Q: Which surface of the target does this nanobody cover?

A: The target is a PqqD family protein from Sphingomonadaceae, and the binder lies across an exposed strand and a neighbouring helix. All structures and outcomes here are model predictions, not assay measurements.

Q: The target sequence is: MTNKFQRADGVFDAPLYEATVLLSVETSRYHELNDVGARVWALLDVPKSSDELVAILAAEFEVTPEDCRADIDMFLASLRHRKLIREL

The starting nanobody, numbered sequentially rather than by an antibody scheme, is: QVQLQESGGGLVQAGGSLRLSCAASGTVVRGANMGWYRQAPGKQREWVAGIDIFGLKSYADFVKGRFTISRDNAKNTVFLQMNSLKPEDTAVYYCNREGPGGEPGDGPWGKGTQVTVSS

Co-folded model of the target and the binder:
């Protein structure tokens, strides 16, 4: 959990109503992020580790890091499998 | 065992709308990646849209904002709202569980639901 994540190359973001949409050139797919996903994406404007993301998101959502870690780690894995982020 | 039943297809004029449903049993759609696929006569089945366990919605670029995937966990059902339909959307539509990258899962395919878009 010490490795950092960053946005993948060739992924473009745009607002759509109240959501953030990502377009991946590599996969020819686009993705709609919910509020949490959009926040994770915004925080990855610079590389961050899962520990850093958990600390920030837990504070913002007023929960303990322990309560949200598994969900955040699984979401990061989902983004990585969809080639929206990569692990450094 | 997993059973998936697609419904909501039909004949519609170009520009029209349909809402497809995928009722699941033997699995909980909240805990699974779910996807919609389609197959036109003489073509291979192709991925259309997916929703993961966190609600991340993903679409093939040919959808171009016309379709919306959603999930109702209380009804254990996945939906595909299809707007601005084109004759090119004519196909049998299937739902299935997805693997991590959007590939079809190992689960059985249902009968599908026919969507026919007339010009």

How do they meet?

A: Binder Lys57 and Tyr59, in CDR2, pair backbone to backbone with Glu32 and Tyr30 of the target strand. Framework residues, including Trp47 and Asp61, add contacts along it. CDR2 Asp52 and Phe54 meet the target helix around Ser78, while CDR3 Pro100 rests on its His81. Each variant is compared with the incumbent, the best design so far.

Q: What do the binder substitutions p.Phe54Leu, p.Lys57Thr and p.Pro100Gly do?

A: Predicted affinity falls sharply. Phe54 covers target Met74, Phe75 and Ser78, and smaller side chains at 54 and 100 may leave the helix underpacked. The model cannot place this variant reliably, so its contacts are unknown.

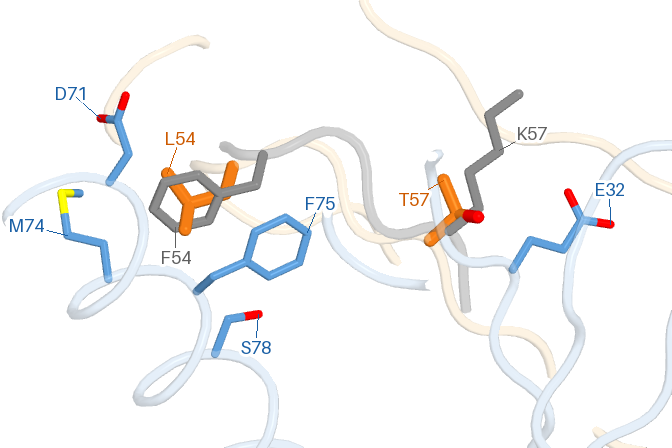
Close-up of p.Phe54Leu and p.Lys57Thr near target Glu32, Met74 and Phe75, with old side chains gray, new ones orange and target residues blue. Only one of the repeated predictions is pictured each time, with dashes for its possible hydrogen bonds; the text counts only contacts that most of the models share.

Q: And p.Phe54Thr, p.Leu56Asp and p.Pro100Met?

A: This variant is less likely to bind, by the model. In CDR2, Asp56 adds hydrogen bonds to target Asn34, but Thr54 no longer packs against Ser78. Met100 keeps the His81 contact. The polar gains may not repay the loss of an aromatic ring.

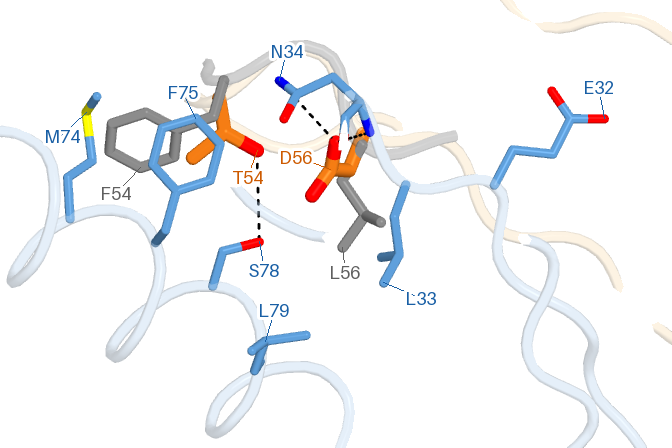
Close-up of p.Phe54Thr and p.Leu56Asp near target Leu33, Asn34 and Phe75.

Q: What about p.Phe54Tyr with p.Tyr59Phe?

A: Predicted affinity rises, and this becomes the incumbent. Tyr54 gives up target Phe75 and a backbone bond to Asn34, lying instead on Met74, Ala77 and Ser78. Phe59 keeps the strand pairing and adds packing on Glu32, while binder Leu56 now reaches Arg82. The rings may sit better, though neither substitution is isolated.

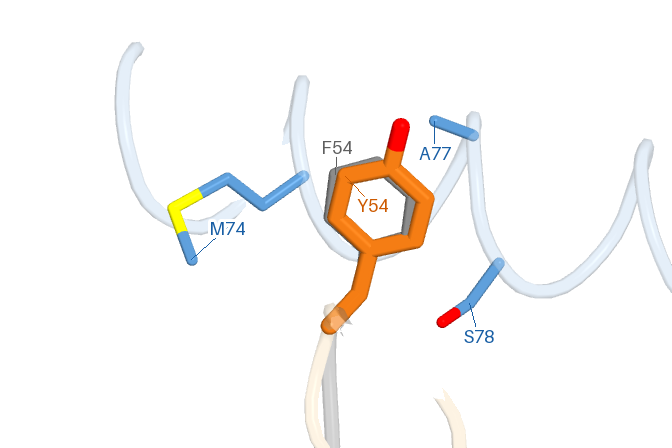
Close-up of p.Phe54Tyr near target Met74, Ala77 and Ser78, with the old binder overlaid on the new pose.

Q: How do p.Leu56Phe and p.Gly101Asp fare?

A: Predicted affinity falls. Position 56 trades target His31 and Arg82 for Phe75, keeping Ser78. In CDR3, Asp101 forms a salt bridge with target Lys83 but lacks glycine's backbone bond to Arg29. Either exchange could be the cost.

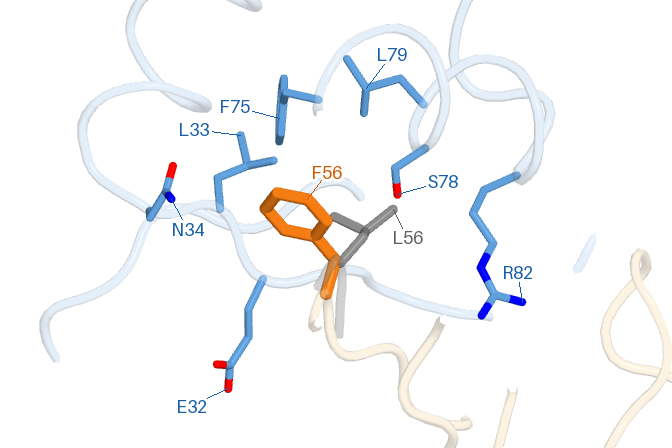
Close-up of p.Leu56Phe near target Phe75, Ser78 and Arg82.

Q: What happens with p.Lys57Ile and p.Glu98Phe?

A: Binding is far less likely, by the model, and no dependable pose emerges. Phenylalanine cannot replace the salt bridge from CDR3 Glu98 to target Arg82. Isoleucine could still pair through its backbone, but removes a positive charge near target Glu32.

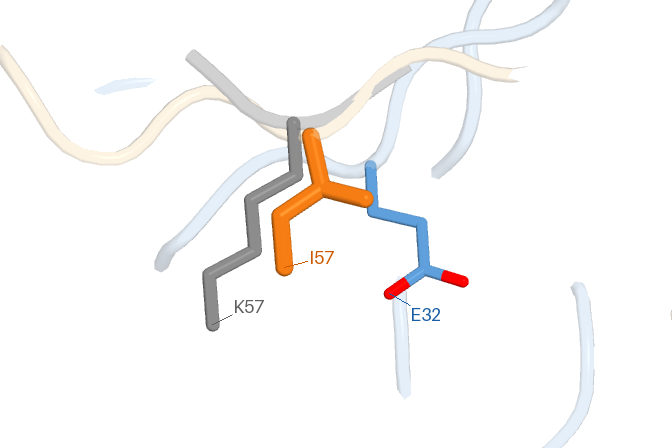
Close-up of p.Lys57Ile beside target Glu32.

Q: And p.Tyr54Leu, p.Lys57Ile and p.Phe59Tyr?

A: Predicted affinity drops steeply. Strand pairing survives, but Leu54 exchanges target Ala77 and Ser78 for Phe75, and Tyr59 loses the packing on Glu32. CDR3 also loses its bonds to Arg82 and Arg29, suggesting that the disturbance spreads beyond CDR2.

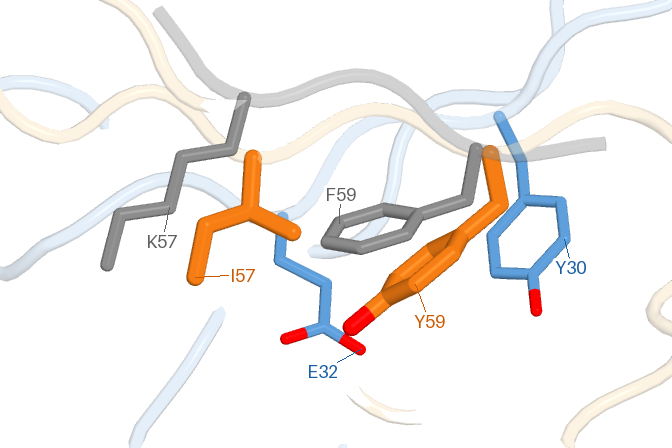
Close-up of p.Phe59Tyr and p.Lys57Ile beside target Tyr30 and Glu32.

Q: What follows from p.Tyr54Trp, p.Ser58Lys and p.Gly101Val?

A: A large fall in predicted affinity, with the pose left uncertain. All three add bulk. CDR2 Ser58 hydrogen bonds to target His31 and packs against it, so a long lysine may not fit there.

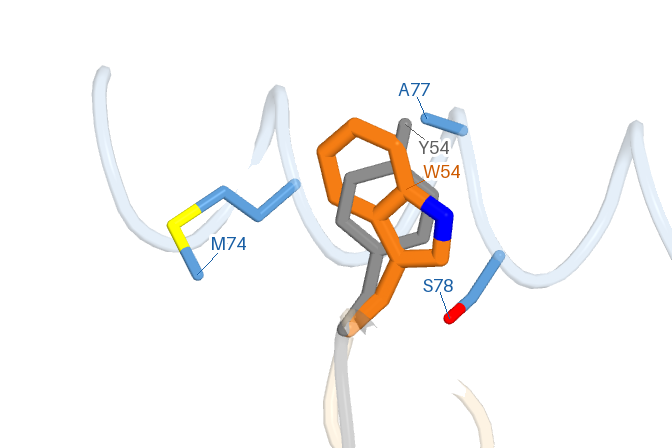
Close-up of p.Tyr54Trp near target Met74, Ala77 and Ser78, with the variant overlaid on the earlier pose.

Q: What about p.Phe59Leu with p.Gly101Ser?

A: The model makes this variant less likely to bind. Leu59 retains the contacts with target Tyr30 and Glu32, though it may cover them less fully than a ring. Position 101 swaps its bond to Arg29 for one to the His81 backbone. The contacts give no clear explanation.

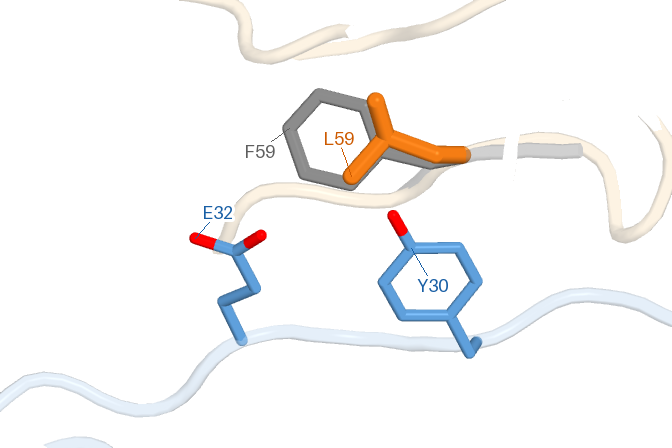
Close-up of p.Phe59Leu beside target Tyr30 and Glu32.

Q: And p.Tyr54Val, p.Leu56Gln and p.Gly102Glu?

A: Predicted affinity is about level, and the incumbent stays. Val54 packs on target Met74 and Phe75, and Gln56 on Leu33, Asn34 and Phe75, both leaving Ser78. In CDR3, where Gly102 only grazes Arg29, Glu102 forms salt bridges with Arg29 and Arg82. Those may offset the lost ring.

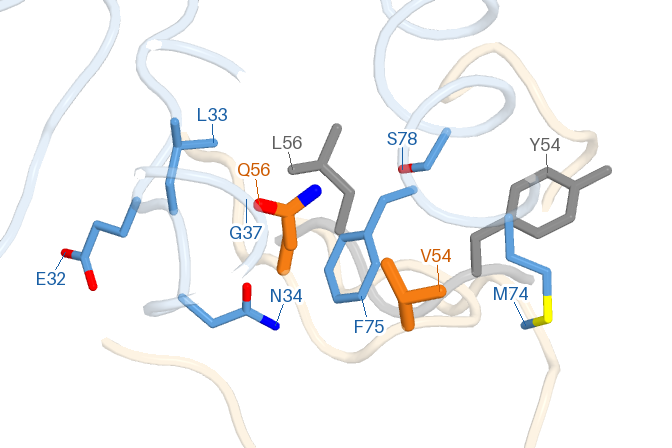
Close-up of p.Leu56Gln and p.Tyr54Val near target Asn34, Met74 and Phe75.

Q: How do p.Leu56Phe, p.Phe59Tyr and p.Gly102Leu fare?

A: Binding is more likely, by the model, and all three carry forward into the new incumbent. Phe56 packs on target Phe75 and Ser78, while Tyr59 keeps the strand contacts. The backbone bond to Arg29 passes from binder Gly101 to Leu102, and the salt bridge with Arg82 from Glu98 to Asp52. Phe56 and Tyr59 each appear in an earlier losing variant, so the combination seems to matter.

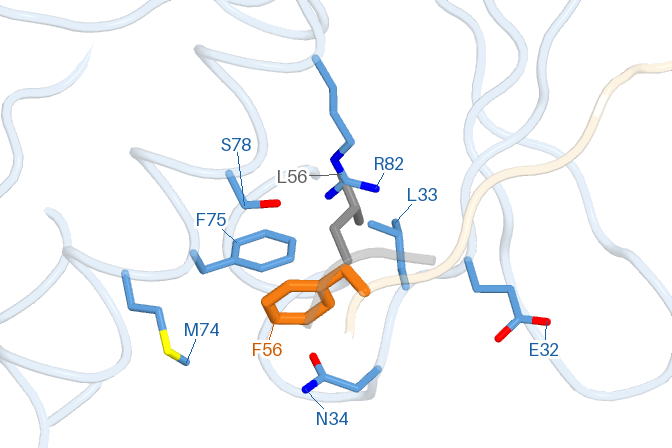
Close-up of p.Leu56Phe near target Phe75, Ser78 and Arg82.

Q: What do p.Asp52Phe, p.Tyr54Asn and p.Phe56Met do?

A: Predicted affinity falls a long way, and the model finds no convincing arrangement. Phe52 can reproduce neither aspartate's hydrogen bond to target Ser78 nor its bridge to Arg82. The rings at 54 and 56 also go, probably weakening the packing on the helix.

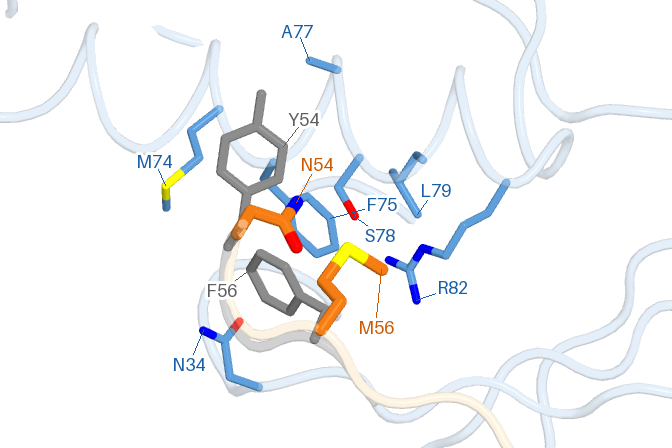
Close-up of p.Phe56Met and p.Tyr54Asn near target Met74, Phe75 and Ser78, with the variant overlaid on the earlier pose.

Q: And p.Tyr54Leu, p.Phe56Arg and p.Gly101Asp?

A: The variant is much less likely to bind, by the model. Without a trustworthy pose the cause is conjecture, but both rings leave the helix, and Arg56 would bring positive charge near target Phe75 and Arg82.

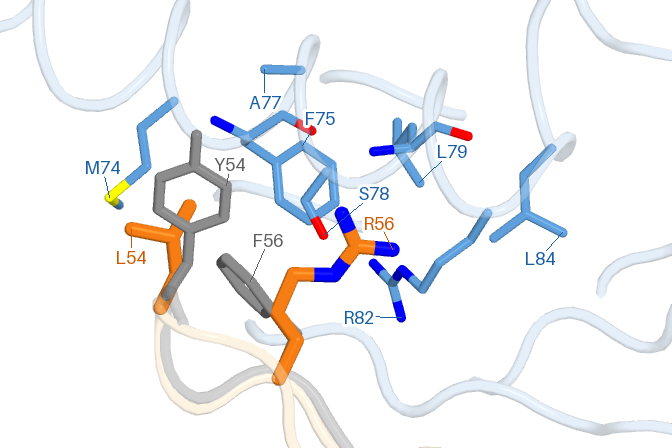
Close-up of p.Phe56Arg and p.Tyr54Leu near target Met74, Phe75 and Arg82, with the variant overlaid on the earlier pose.

Q: What about p.Ser58Thr with p.Tyr59Thr?

A: Predicted affinity falls heavily, leaving the placement unresolved. Threonine generally suits strands, but its extra methyl may crowd the spot where Ser58 bonds to target His31 and Arg82. At 59, it offers little surface to Tyr30 and Glu32.

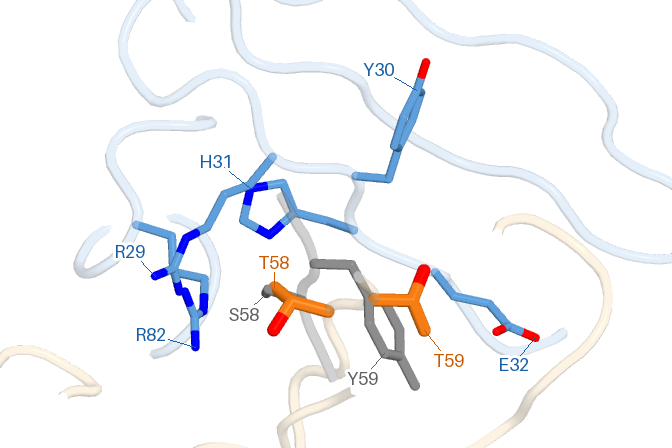
Close-up of p.Ser58Thr and p.Tyr59Thr near target Tyr30, His31 and Glu32.

Q: How do p.Asp52Asn, p.Tyr54Thr and p.Pro100Asn compare?

A: Binding becomes far less likely, by the model, with no reliable pose. Asn52 lacks the charge to bridge to target Arg82, Thr54 is much smaller than tyrosine, and Asn100 replaces the rigid proline against His81. Any of these could contribute.

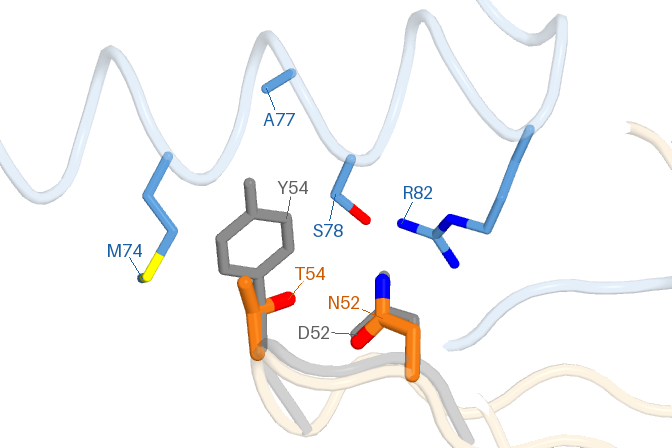
Close-up of p.Tyr54Thr and p.Asp52Asn near target Met74, Ser78 and Arg82, with the variant overlaid on the earlier pose.

Q: And p.Lys57Arg, p.Tyr59Ile and p.Leu102Phe?

A: Predicted affinity declines sharply, and the model cannot settle the complex. Arg57 preserves the charge beside target Glu32, but Ile59 removes the ring against Tyr30, and Phe102 adds bulk where the binder's backbone meets Arg29. Their effects cannot be separated.

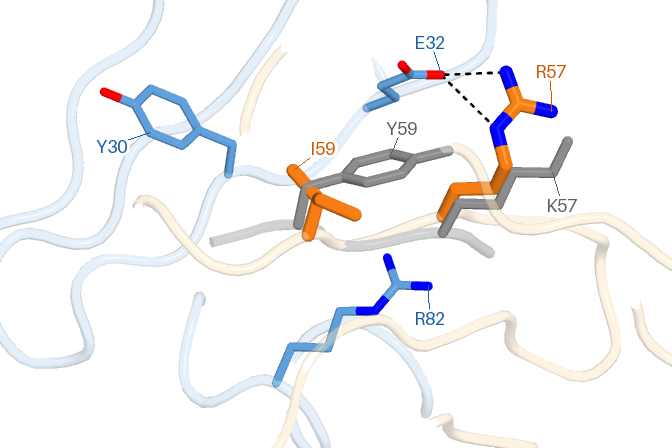
Close-up of p.Lys57Arg and p.Tyr59Ile near target Tyr30 and Glu32.

Q: What happens with p.Tyr59Arg and p.Leu102Met?

A: Predicted affinity falls greatly. Arg59 gains a salt bridge to target Glu32, and Met102 adds packing on His81 and Arg82. However, binder Ser58 loses its bond to Arg82, Gly65 its bond to Tyr30, and Pro100 its contact with His81. The gains seem to come at the expense of the surrounding fit.

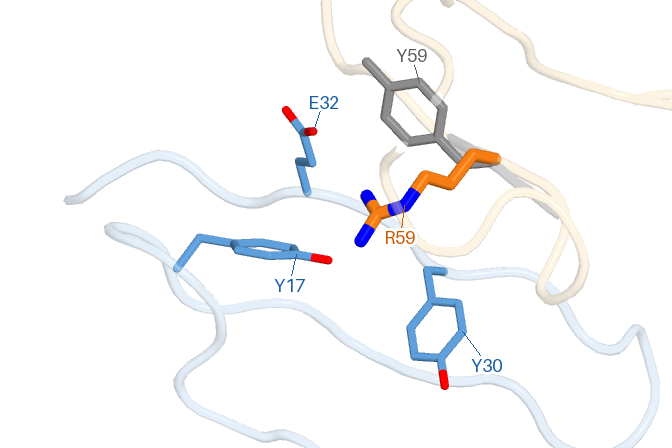
Close-up of p.Tyr59Arg near target Tyr17, Tyr30 and Glu32.

Q: What about p.Phe56His, p.Ser58Gln and p.Gly101Asn?

A: This variant is much less likely to bind, by the model, and its pose is doubtful. His56 offers target Phe75 a more polar partner, Gln58 may be too long beside His31, and Asn101 may restrict a loop that only brushes the target there.

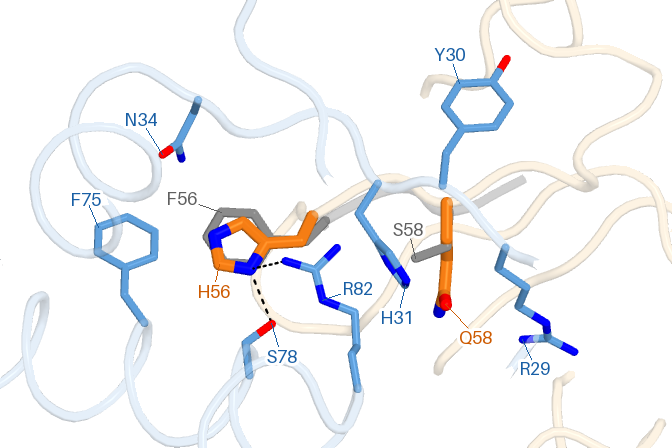
Close-up of p.Phe56His and p.Ser58Gln near target His31, Phe75 and Arg82.

Q: Which design comes out best overall?

A: The incumbent carrying p.Phe54Tyr, p.Leu56Phe and p.Gly102Leu, with the original Tyr59 restored. Its predicted affinity is far above the start's, and its interface is modelled with confidence.

Its sequence is: QVQLQESGGGLVQAGGSLRLSCAASGTVVRGANMGWYRQAPGKQREWVAGIDIYGFKSYADFVKGRFTISRDNAKNTVFLQMNSLKPEDTAVYYCNREGPGLEPGDGPWGKGTQVTVSS

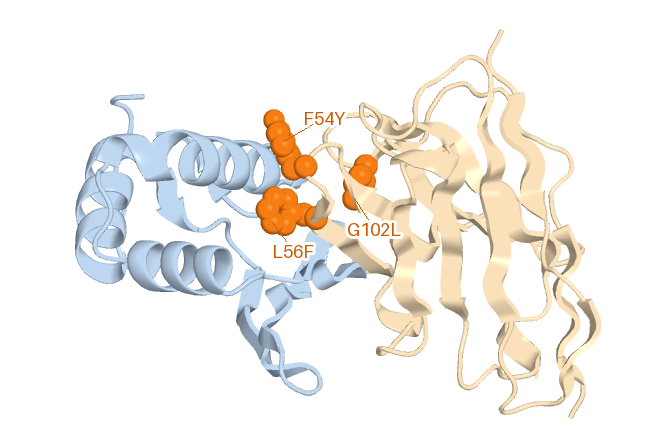
The whole final complex, with the target pale blue, the binder pale orange and side chains that differ from the start as orange spheres.

Q: What does this target want from a binder?

A: The predictions favor a CDR2 that pairs with the target strand and covers the helix. Along the strand, that means Lys57 beside target Glu32, a small Ser58 bonding to His31, and an aromatic residue at 59 against Tyr30. On the helix, they favor Tyr54 over Met74 and Ala77, Phe56 against Phe75, and an acidic partner for Arg82, here Asp52. CDR3 contributes Pro100 on target His81 and a backbone bond from Leu102 to Arg29, with glycine between them.

The predictions argue against enlarging binder positions 58 or 101, removing the charge at 52 or 57, and giving up the ring at 59. Added salt bridges do not guarantee a predicted gain. Because every variant combines substitutions, these preferences are inferences about combinations rather than rules for single residues.